Side-chain replacements in a nanobody against an FeS cluster biogenesis protein

The target was an FeS cluster biogenesis domain-containing protein from Thermoactinomycetaceae.

Target sequence: MQVLISKEAEQAIQRKIPQESPAVLRLSATDDGCGCGATVLYEFNWDYPRPEDVQIPFYGFTLVYDPDSEVYFDPRVKIDYDPSRDSFTVHSDGQIYLMNIRL

Starting nanobody sequence: DVQLQESGGGSVQAGGSLTLSCTASGLDFRYSVMGWYRQAPGKERELIATISGIGAAAYKDSVQGRFIITRDNTGDNTKSTVTLQMNRLKPEDTAVYYCNTFNYRTGDETWGQGTRVTVSS

Predicted complex (target, then binder):
């Protein structure tokens, strides 16, 4: 999975880095546990690192995801930021995973 | 265009060390994450180490503490050399190792040709 981040989103994330733990930015996806449901819960938030995390270093922060989450994302995931709402959008070219998320 | 030149690799006994090198030219290093993947026979390619344009490194748990990735950017922002120091090598480290660059603003990606590493018991 490749993660693209806009200039505005990168700058906003850098301003929002927690003073204390947790220290990593987590992108995650889980289904309802049956594998037959259409519902996927997406999350984008600060978290503690976990041993099996895939780590992607950016300028001033590290983005992580659990390997099991990767199957619920398209190959390219984009993170954008709207300064007027102080919020992020996580999406691909084909779908929106999260909209209007505050960190 | 980004061009990658890989070097290093070869055969060593378990417990030994090897150094892999990758030089990227034509690179805008500010937004480029560089890294190493490996693929063992019959297995999927896995990311083992990454390093950002400012030298922040991340490792897969299976190599943490044994492998060291470093990056040296040349002064006009067009070349970057990444080195993977592989210590205390184990037979399970046997794989083809690939250098990779990814620009997280444009989505541009370039792969190296691959370098074989063999660790014998």
């Amino acid at each position: 999975m490749q993660v693209l981040i806009s200039k505005e989103a990168e700058q906003a994330i850098q301003r929002k880095i927690p003073q204390e733990s947790p220290a990593v930015l987590r992108l995650s996806a889980t289904d309802d546990g049956c594998g037959c449901g259409a519902t996927v819960l997406y999350e984008f938030n600060w978290d503690y690192p976990r041993p099996e995390d895939v780590q992607i270093p950016f300028y001033g922060f590290t983005l992580v995801y659990d390997p099991d989450s990767e199957v619920y994302f398209d190959p390219r995931v984009k993170i954008d930021y709207d300064p007027s709402r102080d919020s992020f959008t996580v999406h691909s070219d084909g779908q929106i995973y999260l909209m209007n998320i505050r960190l | 265009d980004v061009q990658l030149q890989e070097s290093g690799g070869g055969s060593v006994q378990a417990g030994g060390s090897l150094t892999l090198s990758c030089t990227a030219s034509g690179l805008d290093f500010r937004y480029s994450v560089m890294g190493w993947y490996r693929q063992a026979p019959g297995k999927e390619r896995e990311l083992i180490a990454t390093i950002s344009g400012i030298g922040a490194a991340a490792y897969k748990d299976s190599v943490q503490g044994r492998f060291i990735i470093t990056r040296d950017n040349t002064g006009d922002n067009t070349k970057s050399t990444v080195t993977l120091q592989m210590n205390r090598l184990k037979p399970e480290d046997t794989a083809v190792y690939y250098c990779n660059t990814f620009n997280y603003r444009t989505g541009d990606e370039t792969w190296g040709q691959g370098t074989r590493v063999t660790v014998s018991s």

All structures and effects on binding were computed, and none was measured by experiment.

The first variant made the replacement Y104D in CDR3 of the starting nanobody, which served as the template. Binder Y104 packed against target E10 and F58, hydrogen-bonded to that glutamate, and paired its backbone with that of target I5. Predicted binding was greatly reduced. No reliable complex emerged, probably because aspartate removed the ring and put a negative charge near target E10.

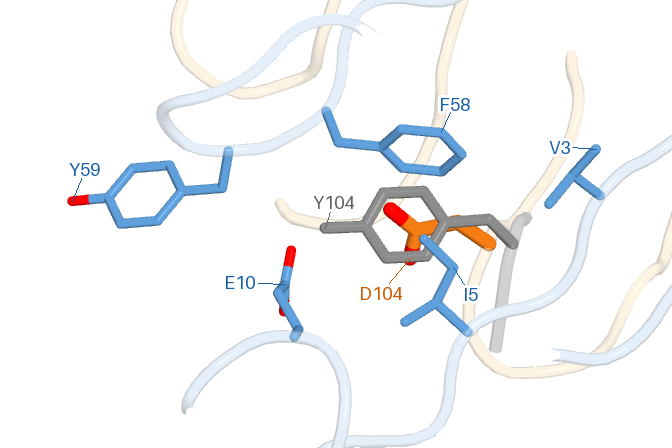
Y104D overlaid on the template's pose, with the old side chain gray, the new one orange and target residues, including I5, E10 and F58, blue. These views use one predicted model apiece and draw its polar contacts as dashes; the discussion ignores those that don't recur across predictions.

G107L added a side chain to a CDR3 glycine whose backbone hydrogen-bonded to target R76. The replacement was predicted to lower affinity sharply. The variant could not be placed with confidence; leucine may have lacked room or disfavored the backbone shape needed for that bond.

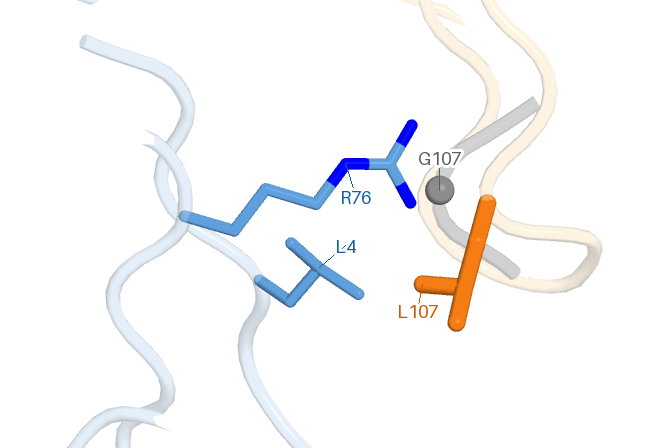
G107L overlaid on the template's pose near target L4 and R76.

Y104H put a smaller ring in place of the tyrosine lying against target E10 and F58. With this replacement, modelled binding weakened greatly. No dependable pose was found, suggesting that histidine could not match tyrosine's reach and packing surface.

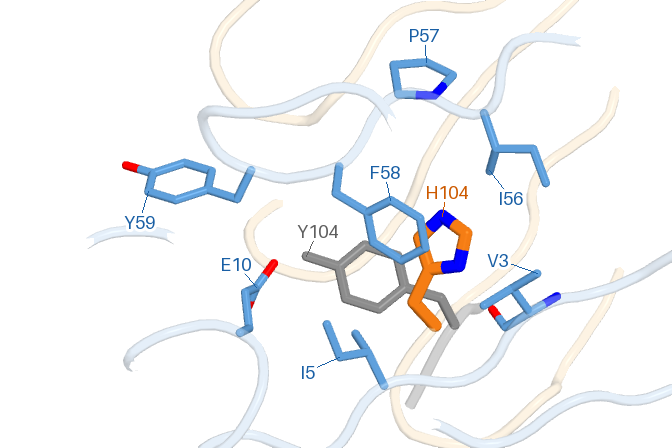
Y104H with target residues including I5, E10 and F58.

I54G removed the CDR2 side chain that rested on target Y59. The resulting binder was predicted to be far inferior to the template. Its position was uncertain, plausibly because glycine gave up nonpolar contact and made the loop more flexible.

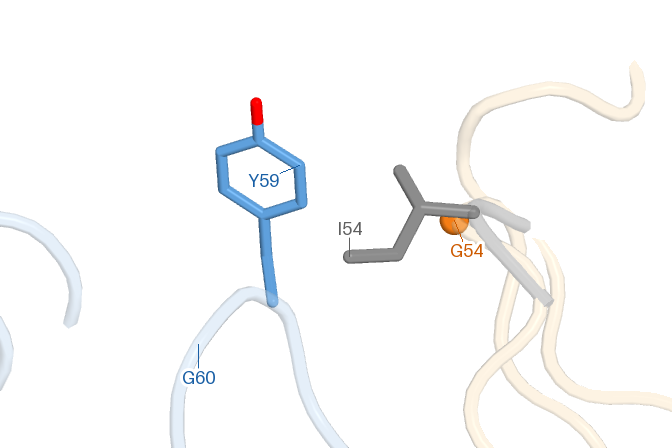
I54G overlaid on the template's pose near target Y59 and G60.

F102I replaced the CDR3 ring that lay across target strand residues Q2, V3 and L4. In the prediction, the change hurt badly. No convincing complex formed, and a branched isoleucine probably could not cover the strand as the flat ring had.

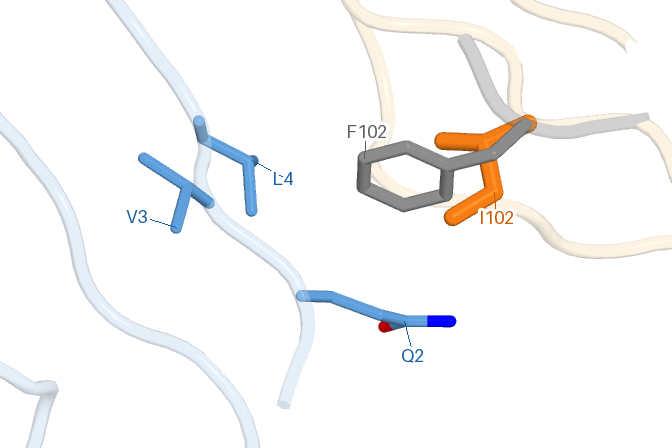
F102I overlaid on the template's pose near target Q2, V3 and L4.

T50V exchanged a hydroxyl for a methyl group at a CDR2 position packed against target P57. The computed interaction was strengthened, and this variant became the template. V50 kept the same contact. Valine has nearly the shape of threonine, so the gain likely came from presenting a wholly nonpolar surface to the proline ring.

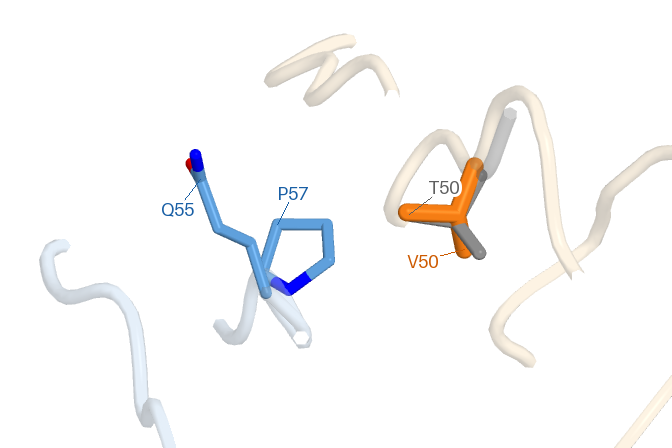
T50V beside target Q55 and P57.

G107N, made on the T50V template, put a polar residue in place of the glycine bonded to target R76. Predicted binding fell steeply, and no reliable pose remained. Asparagine tolerates some backbone shapes typical of glycine, so this result, like that for leucine, hinted at little room for a side chain.

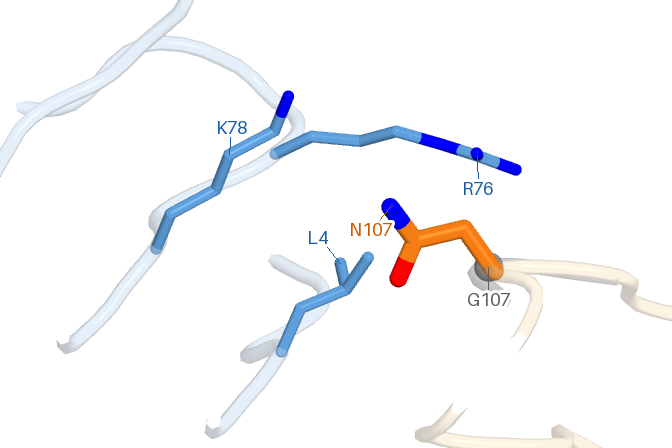
G107N overlaid on the template's pose near target L4, R76 and K78.

I54Y introduced an aromatic ring where isoleucine met target Y59. The replacement was predicted to enhance affinity and joined T50V in the template. Y54 still packed against target Y59, perhaps offering it a broader surface.

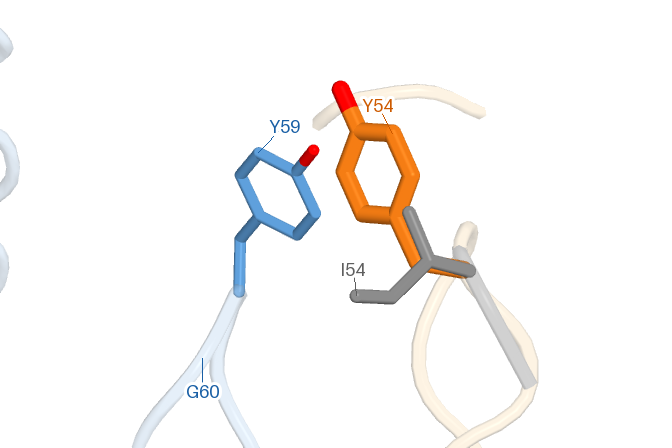
I54Y beside target Y59 and G60.

F102S+Y104W+T106I altered CDR3, where F102 covered target Q2 through L4, Y104 engaged target I5, E10 and F58, and T106 grazed target L4. With these replacements, modelled binding weakened greatly. The complex could not be confidently defined. Loss of the F102 ring was a plausible cause, but the three effects could not be separated.

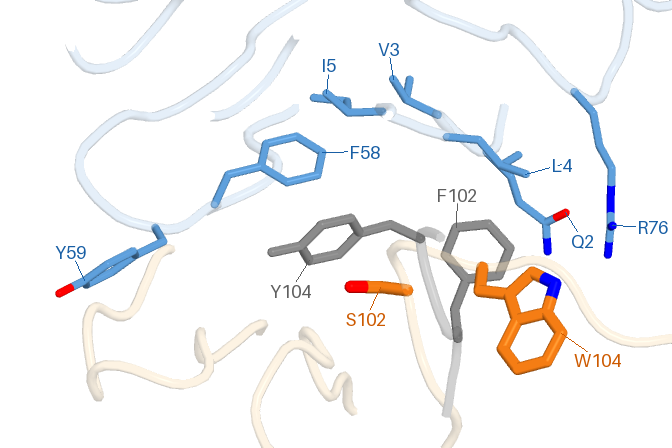
Y104W and F102S overlaid on the template's pose near target residues including Q2, L4 and F58.

V33L lengthened a CDR1 side chain that only brushed target P57. The binder was expected to be far inferior to the template. No trustworthy pose was obtained. Leucine may have crowded its neighbors in this template, though the faint original contact explained little.

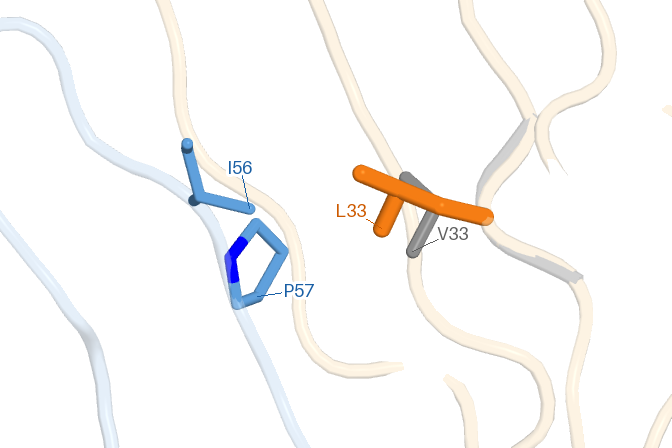
V33L overlaid on the template's pose near target I56 and P57.

S52K+R105M+E109N changed three polar residues. Binder S52 lay against target P57, and binder E109 hydrogen-bonded to target Q2. Binder R105 formed a salt bridge with target E10, bonded to the backbone of target I5 and leaned on target S6 and K7. The combination was predicted to hurt severely, and it left the pose unresolved. Methionine could supply neither the charge nor the side-chain hydrogen bonds of arginine, but the other replacements may also have contributed.

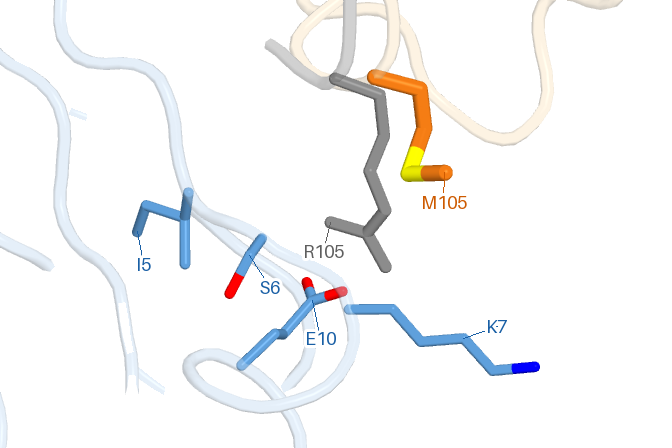
R105M overlaid on the template's pose near target I5, S6, K7 and E10.

A56S added a hydroxyl to a CDR2 alanine in marginal contact with target P57. Computed binding was greatly reduced, with no reliable placement. A polar group may have been unwelcome near the proline, although so light a contact did not account for the size of the loss.

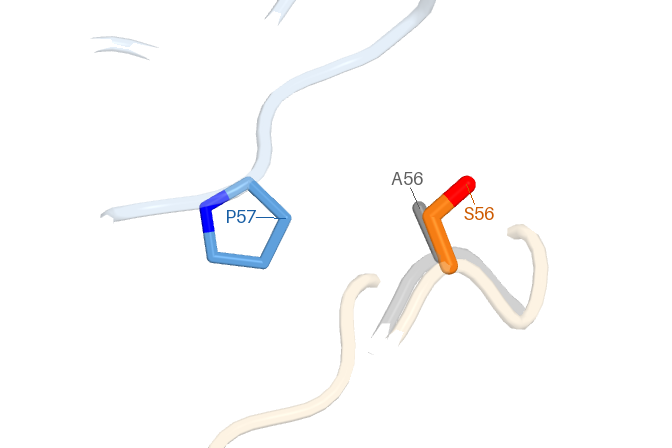
A56S overlaid on the template's pose near target P57.

Y104W, now made alone, enlarged the ring that met target E10 and F58. It was predicted to be a strongly affinity-reducing replacement. No confident complex resulted. Together with the aspartate and histidine variants, this suggested that the site favored both the dimensions and the hydroxyl of tyrosine.

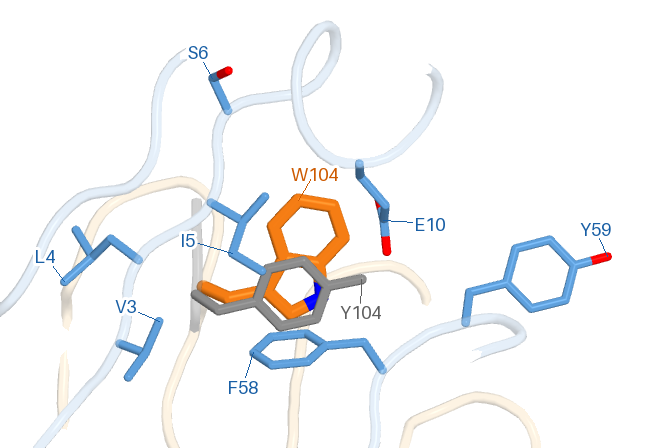
Y104W overlaid on the template's pose near target residues including I5, E10 and F58.

V33L+S52N+Y54I changed CDR1 and CDR2 together. In the template, V33 grazed target P57, S52 packed against that proline, and Y54 rested on target Y59. With these replacements, predicted binding improved greatly, and the variant became the template. N52 hydrogen-bonded to the backbone of target P57 and F58 and packed against target Y59. L33 lightly touched target I56 and P57, I54 kept the contact with target Y59, and the unchanged binder A58 gained one with target P57.

The new hydrogen bonds were the likeliest source of the gain, since an amide suits exposed backbone, V33L alone had fared badly, and Y54I undid an earlier improvement. However, S52N was not tested alone, and the three replacements may have depended on one another.

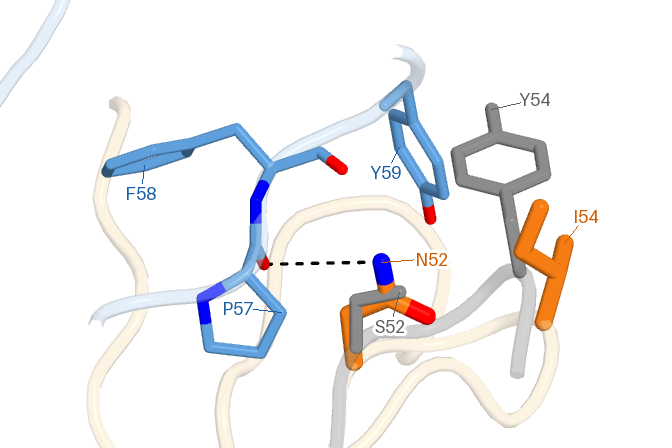
S52N and Y54I beside target P57, F58 and Y59.

Y31R+V50T+A56V was made on this new template. Y31 in CDR1 skimmed target E10 and Y59, V50 packed against target P57, and A56 just reached the same proline. The variant was predicted to be far inferior to the template and had no dependable pose. Restoring threonine presumably gave up the earlier nonpolar gain, but the added charge and bulk at the other positions could also have mattered.

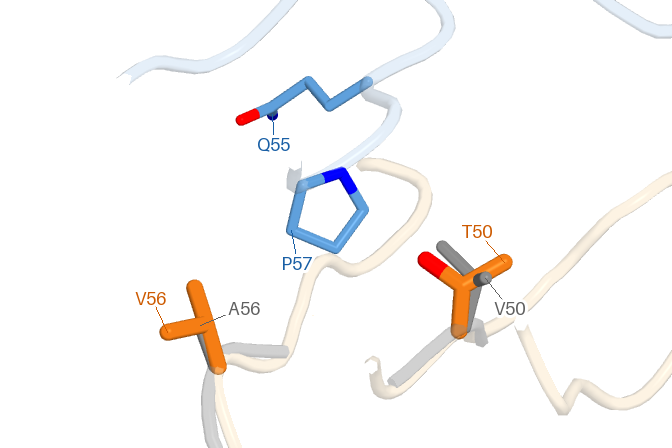
V50T and A56V overlaid on the template's pose near target Q55 and P57.

N52Q added one methylene to the side chain that bonded to the backbone of target P57 and F58 and touched target Y59. In the model, the change hurt badly. The binder shifted, and Q52 packed against target F58 without those hydrogen bonds. The amide was apparently held too far out to meet the same backbone groups.

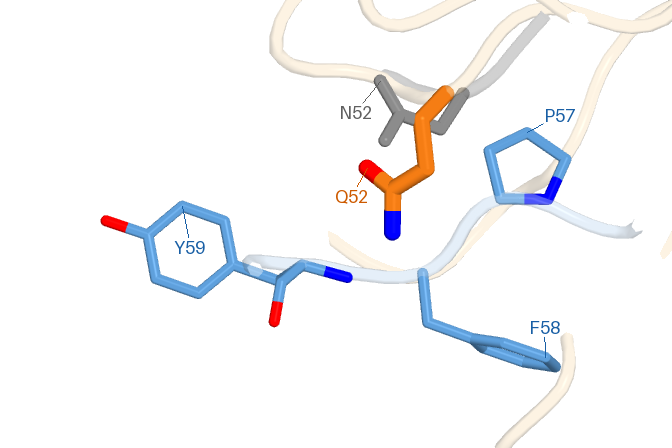
N52Q beside target P57, F58 and Y59.

N52D kept the length of the side chain bonded to target P57 and F58 but made its amide a carboxylate. The predicted interaction was greatly weakened, and the binder could not be reliably positioned. Charged aspartate cannot donate a hydrogen bond from its side chain, so it probably could not pair with a target backbone carbonyl.

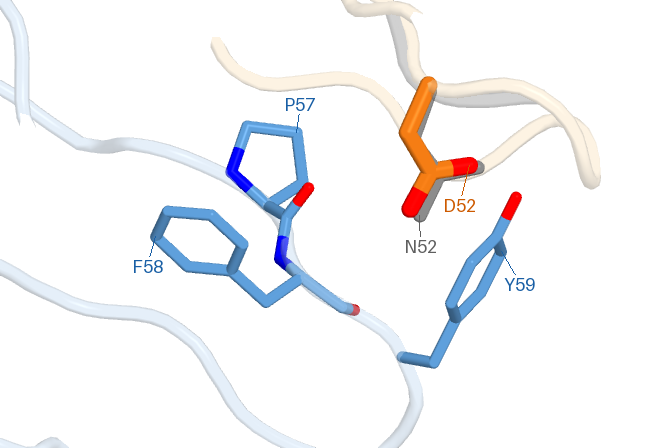
N52D overlaid on the template's pose near target P57, F58 and Y59.

T106L placed a larger, nonpolar residue at a CDR3 position that scarcely contacted target L4. Predicted binding was greatly reduced, and no credible pose emerged. The contacts did not explain this, though threonine may have helped shape the loop between R105 and G107.

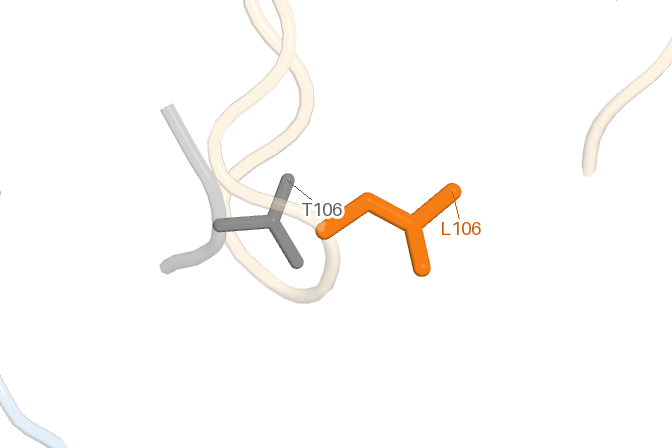
T106L overlaid on the template's pose.

The best design was therefore the last template, which carried V33L+T50V+S52N relative to the start, with position 54 back at isoleucine. It was predicted to bind far better than the starting nanobody, through a confidently modelled interface.

Final sequence: DVQLQESGGGSVQAGGSLTLSCTASGLDFRYSLMGWYRQAPGKERELIAVINGIGAAAYKDSVQGRFIITRDNTGDNTKSTVTLQMNRLKPEDTAVYYCNTFNYRTGDETWGQGTRVTVSS

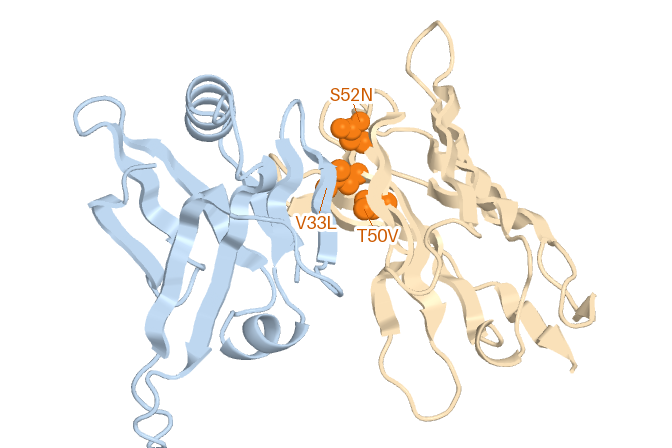
The final complex, with the target pale blue, the binder pale orange and the side chains that differ from the start as orange spheres.

Overall, the predictions favored a binder that engaged two patches of this target. Around target Q2 through E10, they favored the original CDR3: phenylalanine at 102 across the strand, tyrosine at 104 against target E10 and F58, threonine at 106, and glycine at 107 beside target R76. Binder R105 and E109 added a salt bridge and hydrogen bonds, although neither was replaced alone. The final model also showed untested hydrogen bonds from binder R30, Y37 and D61 to target Y59, Q2 and E52, respectively, with the last pair bringing like charges close.

Around target P57 through Y59, the predictions favored nonpolar valine at binder position 50, asparagine at 52 to meet the target backbone, and a substantial side chain such as isoleucine or tyrosine at 54. Leucine at 33 was accepted only alongside N52 and I54. They argued against exchanging the rings at 102 and 104, putting leucine at 106, adding a side chain at 107 or removing the one at 54, adding a hydroxyl at 56, and lengthening or charging the asparagine at 52.